Engineer: How does a small protein grip a helical surface that mixes greasy side chains, which favor burial, with charged ones, which favor water? That is the problem for a 76-residue minibinder against the quinol monooxygenase YgiN from Actinomycetes.

The target is: MTVDRGQWTLLEAQPGKGDVLAEFLRECHGLAASETGTVAWLALRLSETTFGLLATFQGEPARRVHLAGAIPAGIAHAAGELLAGEPDSRPVDILGAT

The starting binder is: RRRRERESRRARREARRELFRIVKRMKKQMKEQIRELERRNSGGGDDSEEDDAEYQIKYLKFFLDFLERLEELLQQ

Backbone model:
């Protein structure tokens, strides 16, 4: 099956919380590794406080399962403790993956 | 170089401790919120507000499960 769907999310940490958010995302990666429908889950540190997440899927049904899962829920609820604002998340098409 | 690696490991340990405290606080808050929603919902009503409360309870229990798993990982 082709990896052709993804979810791209931008996260901005509260001032001074960049390292805490980094640790949170490292633990989220441990949970993402057990999600059978998520082919890749990448957490990227773009600066001291700005992070990107890319999750990839084989088809739309797998993406919907991930979006209903614990990791997006956990990030949304962590917003008050760790994030400067709401996560900026959007679906994307994957044009090529190896 | 060794100083930067030492400082990075120290910073990471401090961040993990802070995260652990935050996770415990969020767990406590979620349990209290679930308990309050369950108390309100126990009136046996079938209003649309009761349906919303049941949806919220399911969502919060799902998030609490995530926090419990995260707490376990942080204790390792």
């Amino acid at each position: 099956m082709t990896v052709d769907r993804g979810q791209w999310t931008l996260l901005e940490a509260q001032p001074g919380k960049g390292d805490v958010l980094a640790e949170f995302l490292r633990e989220c990666h441990g949970l993402a590794a057990s999600e059978t429908g998520t082919v890749a889950w990448l957490a990227l540190r773009l600066s001291e406080t700005t992070f990107g997440l890319l999750a990839t899927f084989q088809g739309e049904p797998a993406r919907r399962v991930h979006l209903a899962g614990a990791i997006p829920a956990g990030i949304a609820h962590a917003a008050g403790e760790l994030l400067a604002g709401e996560p900026d998340s959007r679906p994307v098409d994957i044009l090529g993956a190896t | 170089r060794r100083r930067r690696e030492r400082e990075s490991r120290r910073a990471r340990r401090e961040a993990r401790r802070e995260l652990f405290r935050i996770v415990k606080r969020m767990k406590k808050q979620m349990k209290e919120q679930i308990r309050e929603l369950e108390r309100r919902n126990s009136g046996g009503g079938d209003d649309s507000e009761e349906d919303d409360a049941e949806y919220q309870i399911k969502y919060l229990k799902f998030f609490l499960d995530f926090l419990e798993r995260l707490e376990e990982l942080l204790q390792q």

Analyst: All structures and outcomes here are computed predictions, so real binding may differ. The starting binder has no reliable placement on the target, which leaves its contacts unknown.

Engineer: Would Glu18Tyr, Leu19Met and Ile22Arg, in the binder's first helix, count as affinity-maturing substitutions?

Analyst: No, they erode predicted affinity. This variant has no reliable placement either, so contacts cannot explain the loss.

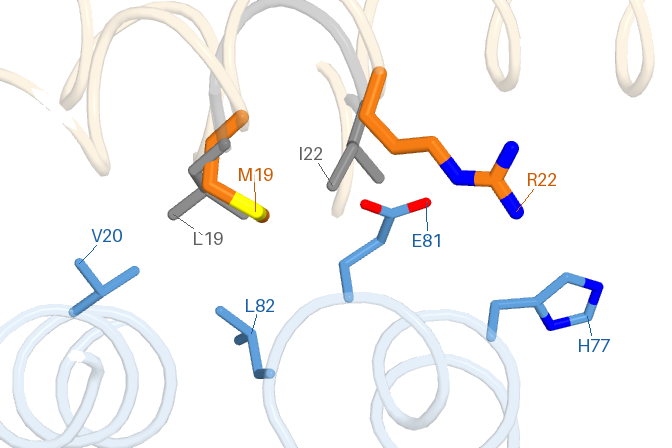
Binder Leu19Met and Ile22Arg near target Val20, His77 and Glu81, with the old binder laid onto the new pose, old side chains gray, new ones orange and target residues blue. In every panel, a dashed line is a polar contact in that particular model; the text follows the consensus of the predictions, so the two can differ.

Engineer: Do Arg16Asn and Leu19Gln, in the same helix, improve affinity?

Analyst: No, predicted affinity drops. The binder's position is still uncertain, and the starting sequence remains the working design.

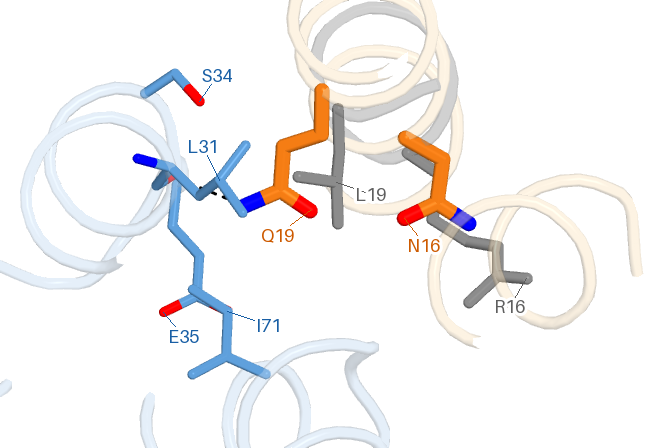
Binder Leu19Gln and Arg16Asn near target Leu31, Ser34, Glu35 and Ile71, with the old binder laid onto the new pose.

Engineer: Met26Leu in the first helix and Phe62Leu in the second would impair recognition of the target. True?

Analyst: Not true; recognition is predicted to improve, and both enter the working design. A defined pose emerges, with binder Leu26 against target Glu81 and binder Leu62 on target Ala70 and Ala73. Leucine may fit that alanine surface better than a bulky ring, but either substitution could be responsible.

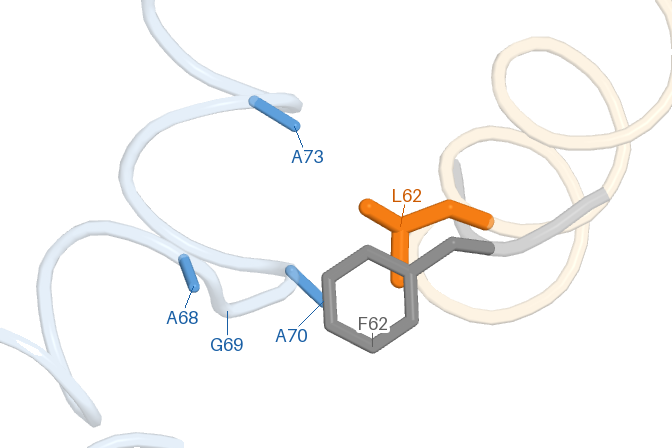
Binder Phe62Leu beside target Ala68, Gly69, Ala70 and Ala73.

Engineer: Binder Glu18 now pairs with target Lys17 and touches Val20. In the second helix, binder Leu70 meets target Phe24 and Glu27, and binder Leu73 meets target Glu27, Gly30 and Leu31. Do Glu18Ser, Leu70Phe and Leu73Phe make a stronger partner?

Analyst: No, a far weaker one in the prediction, with no dependable pose. Serine gives up the salt bridge, and the rings may crowd the target helix.

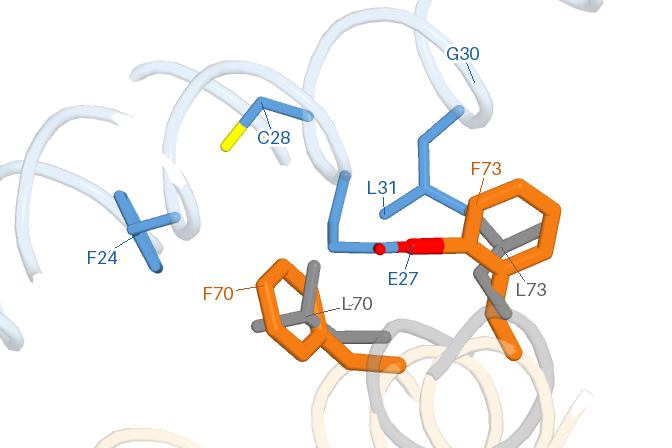
Binder Leu70Phe and Leu73Phe beside target Phe24, Glu27, Gly30 and Leu31.

Engineer: Binder Arg16 forms salt bridges with target Glu23 and Glu27. Binder Phe66, in the second helix, nestles among target Phe24, Cys28, Leu31, Ala70, Ile71 and Gly74. Would Arg16Gln with Phe66Asp mature affinity?

Analyst: No, computed affinity erodes severely, and the placement becomes uncertain. Burying a carboxylate in that nonpolar pocket is probably costly, and glutamine cannot supply arginine's charge.

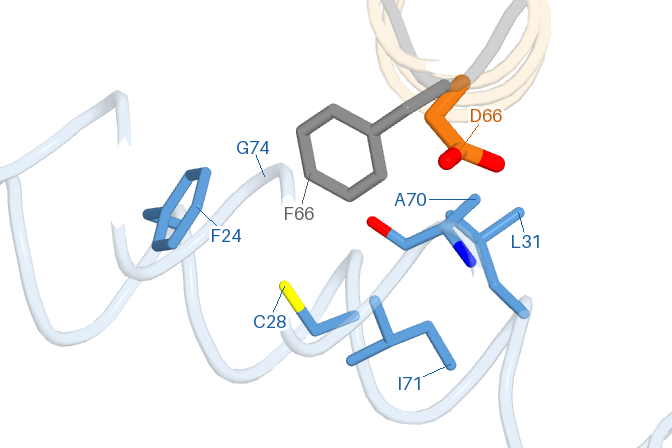
Binder Phe66Asp, laid onto the earlier pose, among target Phe24, Cys28, Leu31 and Ile71.

Engineer: Binder Arg12 pairs with target Glu23 while lying against the like-charged Arg26. Binder Leu19 rests on target Val20, Glu23 and Phe24. Do Arg12Lys and Leu19Phe, with Phe66Tyr in the pocket, improve affinity?

Analyst: No, expected affinity drops sharply, and no clear pose remains. The substitutions look conservative, but tyrosine may bury an unpaired hydroxyl, and a ring at position 19 may be too large.

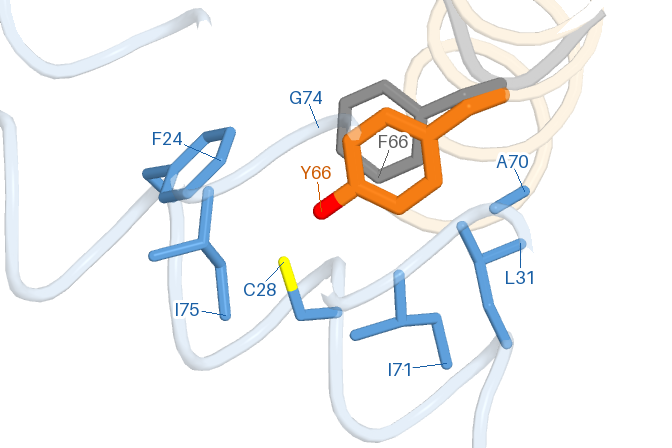
Binder Phe66Tyr, laid onto the earlier pose, among target Phe24, Cys28, Ile71 and Ile75.

Engineer: Binder Tyr59, in the second helix, touches target Ala73, and binder Leu70 lies on target Phe24 and Glu27. Tyr59Phe with Leu70Phe would impair recognition. True?

Analyst: True, predicted recognition is badly impaired, and the binder loses its defined position. Leu70Phe recurs in a large loss, which suggests a poor fit for the ring, though the missing hydroxyl at 59 could contribute.

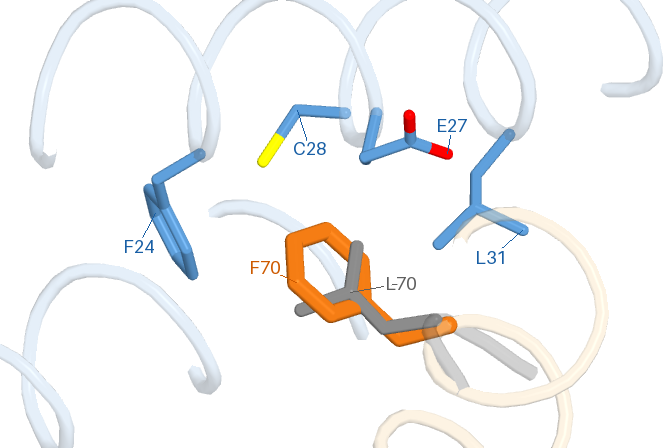
Binder Leu70Phe beside target Phe24, Glu27, Cys28 and Leu31.

Engineer: Binder Leu62 covers target Ala70 and Ala73, and binder Arg69, further along that helix, leans on target Leu31. Do Leu62Ile and Arg69Leu give the target a stronger partner?

Analyst: No, a weaker one, as modelled. Binder Leu69 still reaches target Leu31, but binder Ile62 keeps only target Ala70, and binder Phe66 loses target Ile71. Isoleucine branches nearer the backbone, which may unsettle the packing around the pocket.

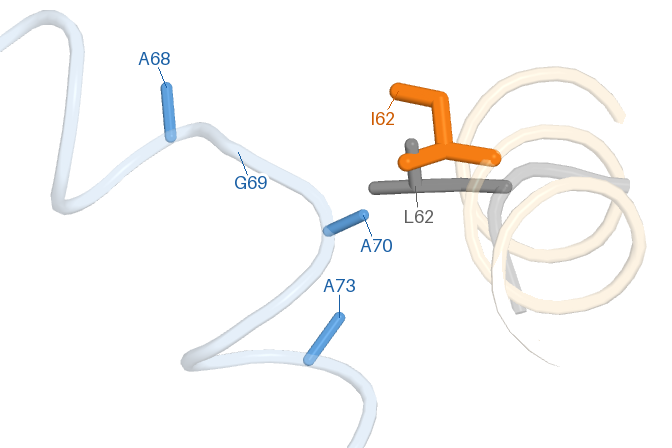
Binder Leu62Ile beside target Ala68, Gly69, Ala70 and Ala73.

Engineer: Binder Arg25, in the first helix, forms a salt bridge with target Glu81. Would Arg25Lys, together with Phe66Tyr in the nonpolar pocket, be affinity-maturing?

Analyst: No, the pair erodes predicted affinity and leaves the pose unresolved. Lysine keeps the charge, so suspicion again falls on tyrosine's hydroxyl, although no variant isolates it.

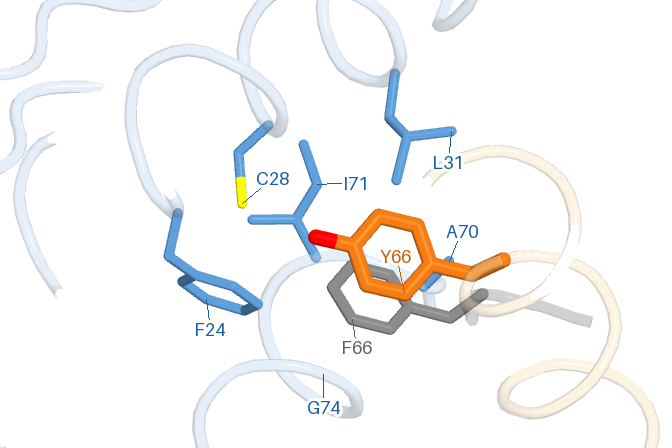
Binder Phe66Tyr among target Phe24, Cys28, Leu31 and Ile71.

Engineer: Take binder Glu18 by target Lys17, binder Phe66 in the pocket and binder Arg69 on target Leu31. Do Glu18Asn, Phe66Lys and Arg69Tyr improve affinity?

Analyst: No, computed affinity drops steeply, without a trustworthy pose. The pocket probably suits a positive charge no better than a negative one, and asparagine forfeits a salt bridge.

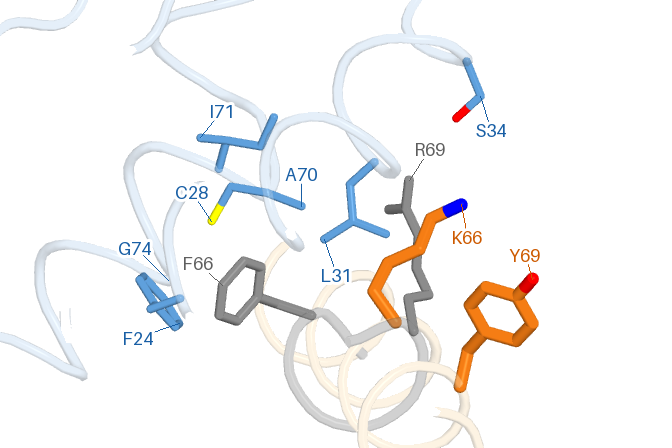
Binder Phe66Lys and Arg69Tyr near target Phe24, Leu31, Ser34 and Ile71.

Engineer: Binder Ile22 touches target Glu81, binder Arg12 pairs with target Glu23, and binder Phe66 fills the pocket. Arg12Asn, Ile22Tyr and Phe66Leu would impair recognition. True?

Analyst: True, recognition is expected to suffer greatly, and the binder cannot be placed reliably. Leucine is nonpolar but smaller, so the pocket may need the ring's size and shape too. The other substitutions could share the blame.

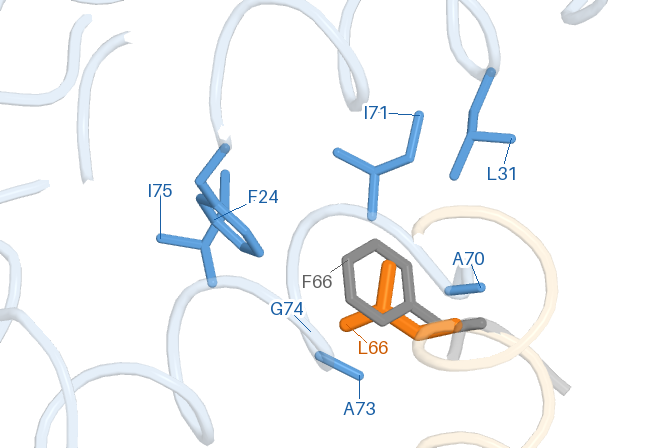
Binder Phe66Leu, laid onto the earlier pose, among target Phe24, Leu31, Ala70 and Ile71.

Engineer: With binder Glu18 on target Lys17 and Val20, and binder Leu70 on target Phe24 and Glu27, do Glu18Asp and Leu70Tyr make a stronger partner?

Analyst: No, a much weaker one is predicted, with no settled pose. Aspartate may be too short for the salt bridge, and another ring at 70 accompanies a large loss.

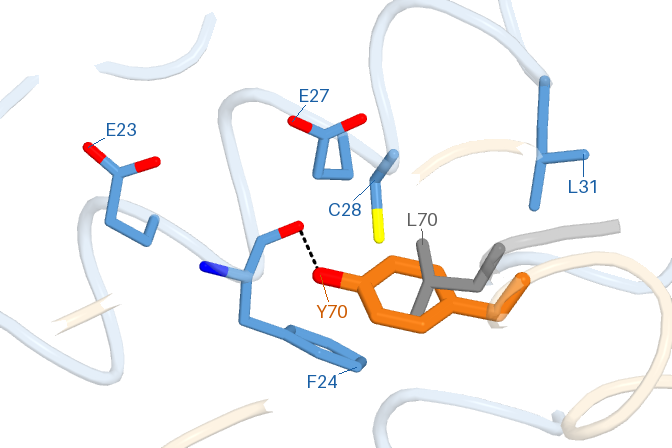
Binder Leu70Tyr beside target Glu23, Phe24, Glu27 and Cys28.

Engineer: Binder Arg12 contacts target Glu23 and Arg26, binder Leu26 meets target Glu81, and binder Leu74, near the chain's end, meets target Glu27. Would Arg12His, Leu26Tyr and Leu74Arg mature affinity?

Analyst: No, modelled affinity erodes. Binder His12 hydrogen-bonds to target Glu23, and binder Tyr26 to the backbone of target Glu81. Binder Phe20 and Leu70 also pick up target Glu27 and Leu31, respectively. However, target Glu23 loses its salt bridges to binder positions 12 and 16, binder Arg74 finds no lasting partner, and binder Met30 leaves target His77. The gains apparently fail to repay those losses.

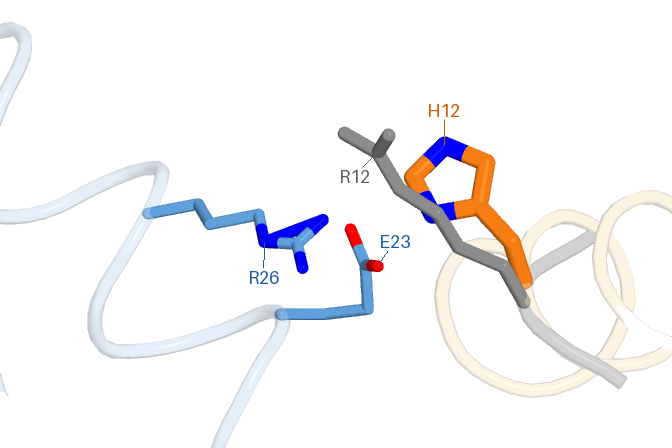
Binder Arg12His beside target Glu23 and Arg26.

Engineer: Binder Ala15, in the first helix, sits on target Asp19 and Val20. Binder Tyr59 meets target Ala73, and binder Leu73 spans target Glu27, Gly30 and Leu31. Do Ala15Thr, Tyr59Trp and Leu73Val improve affinity?

Analyst: No, predicted affinity drops. Binder Thr15 keeps the same neighbors, but binder Trp59 only grazes target Ala68 and Gly69, and binder Val73 hardly reaches target Glu27. Binder Leu26 gains target Ala78, while binder Arg12 loses its packing against target Glu23. Looser contact at 59 and 73 is a plausible cause.

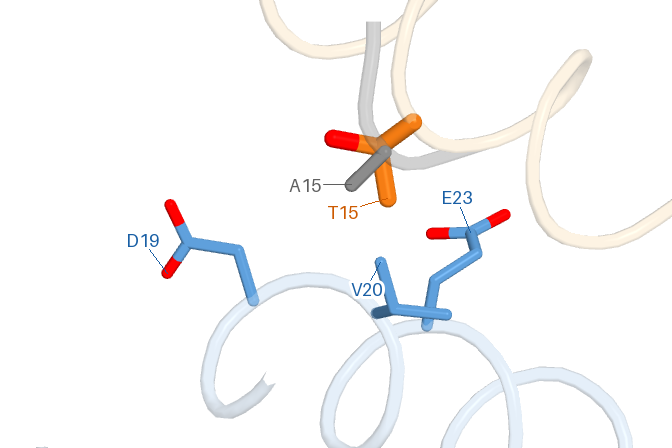
Binder Ala15Thr beside target Asp19, Val20 and Glu23.

Engineer: Binder Glu38 and Leu60, one in each helix, make no consistent target contact, while binder Leu73 lies over target Glu27, Gly30 and Leu31. Glu38Gln, Leu60Met and Leu73Arg would impair recognition. True?

Analyst: Not true; predicted recognition improves, and all three join the working design. Binder Arg73 keeps leucine's packing and adds a salt bridge to target Glu27 and a hydrogen bond to its backbone. That long chain with a charged tip likely explains the gain, since positions 38 and 60 stay out of contact. Binder Tyr59 also replaces Met30 against target His77.

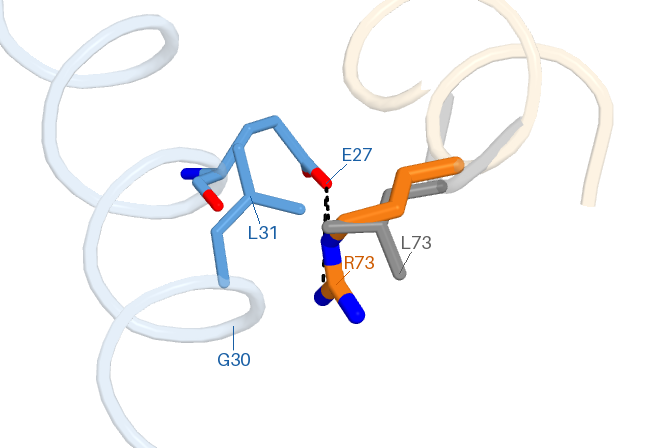
Binder Leu73Arg beside target Glu27, Gly30 and Leu31.

Engineer: Binder Ala11, in the first helix, just brushes target Asp19, and binder Leu70 rests on target Phe24 and Glu27. Do Ala11Arg and Leu70Met make a stronger partner?

Analyst: Yes, a stronger one by prediction, and both are carried forward. Binder Arg11 lies against target Asp19 and forms salt bridges with it and Glu48, despite the nearby target Arg45. Binder Met70 keeps leucine's contacts and adds target Cys28, perhaps bending where rings cannot. Either substitution may drive the gain. Elsewhere, binder Leu62 settles against target Ala73, and target His77 switches back from binder Tyr59 to Met30.

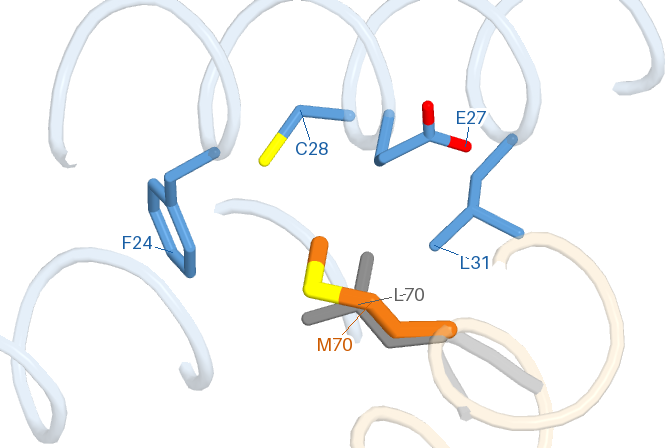
Binder Leu70Met beside target Phe24, Glu27, Cys28 and Leu31.

Engineer: Binder Arg4 in the first helix and Glu71 in the second have no persistent target contacts. Would Arg4Asn with Glu71Lys mature affinity?

Analyst: No, computed affinity stays about flat, so the working design is unchanged. Neither new side chain engages the target, which probably explains it, though target His77 again trades binder Met30 for Tyr59.

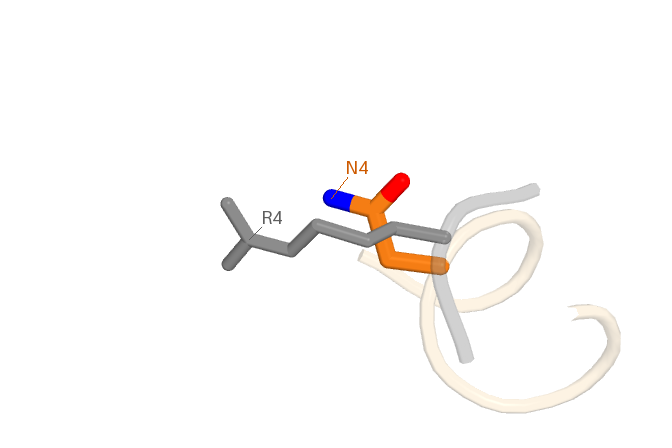
Binder Arg4Asn, with no target residue close enough to be drawn.

Engineer: Which design is best overall?

Analyst: The one carrying Ala11Arg, Met26Leu, Glu38Gln, Leu60Met, Phe62Leu, Leu70Met and Leu73Arg. It is predicted to bind far better than the start, with a confidently modelled interface.

Its sequence is: RRRRERESRRRRREARRELFRIVKRLKKQMKEQIRELQRRNSGGGDDSEEDDAEYQIKYMKLFLDFLERMEERLQQ

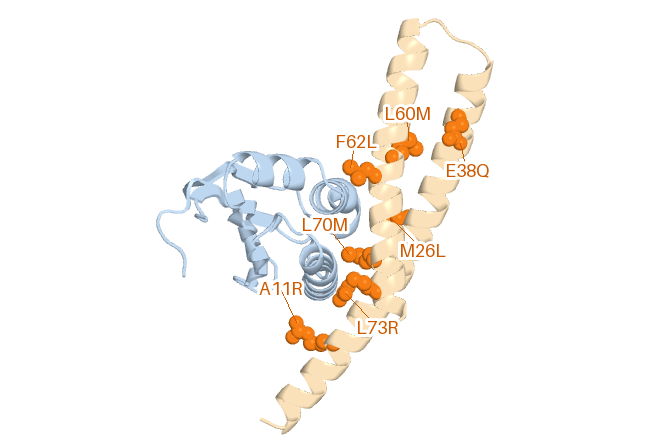
The whole final complex, with the target pale blue, the binder pale orange and side chains that differ from the start as orange spheres.

Engineer: What does this target want from a binder?

Analyst: The predictions favor a closely fitted nonpolar center. Binder Phe66 fills the pocket around target Phe24, Cys28, Leu31 and Ile71, flanked by leucine at binder positions 19 and 62 and flexible methionine at 70. Binder Tyr59, Phe63 and Met30 cover the target stretch from Ala73 to His77, while binder Ile22 and Leu26 lie against target Glu81.

Around that center, they favor long side chains of complementary charge. Binder Arg11 faces target Asp19 and Glu48, and binder Arg12, Arg16 and Arg73 engage the patch formed by target Glu23 and Glu27. Binder Arg25 pairs with target Glu81, and binder Glu18 with target Lys17.

They disfavor charge, a hydroxyl or a smaller side chain at binder position 66, rings at 70, branching near the backbone at 62 or 73, and giving up the salt bridges. Because every variant combines substitutions, each preference at a single position remains an inference.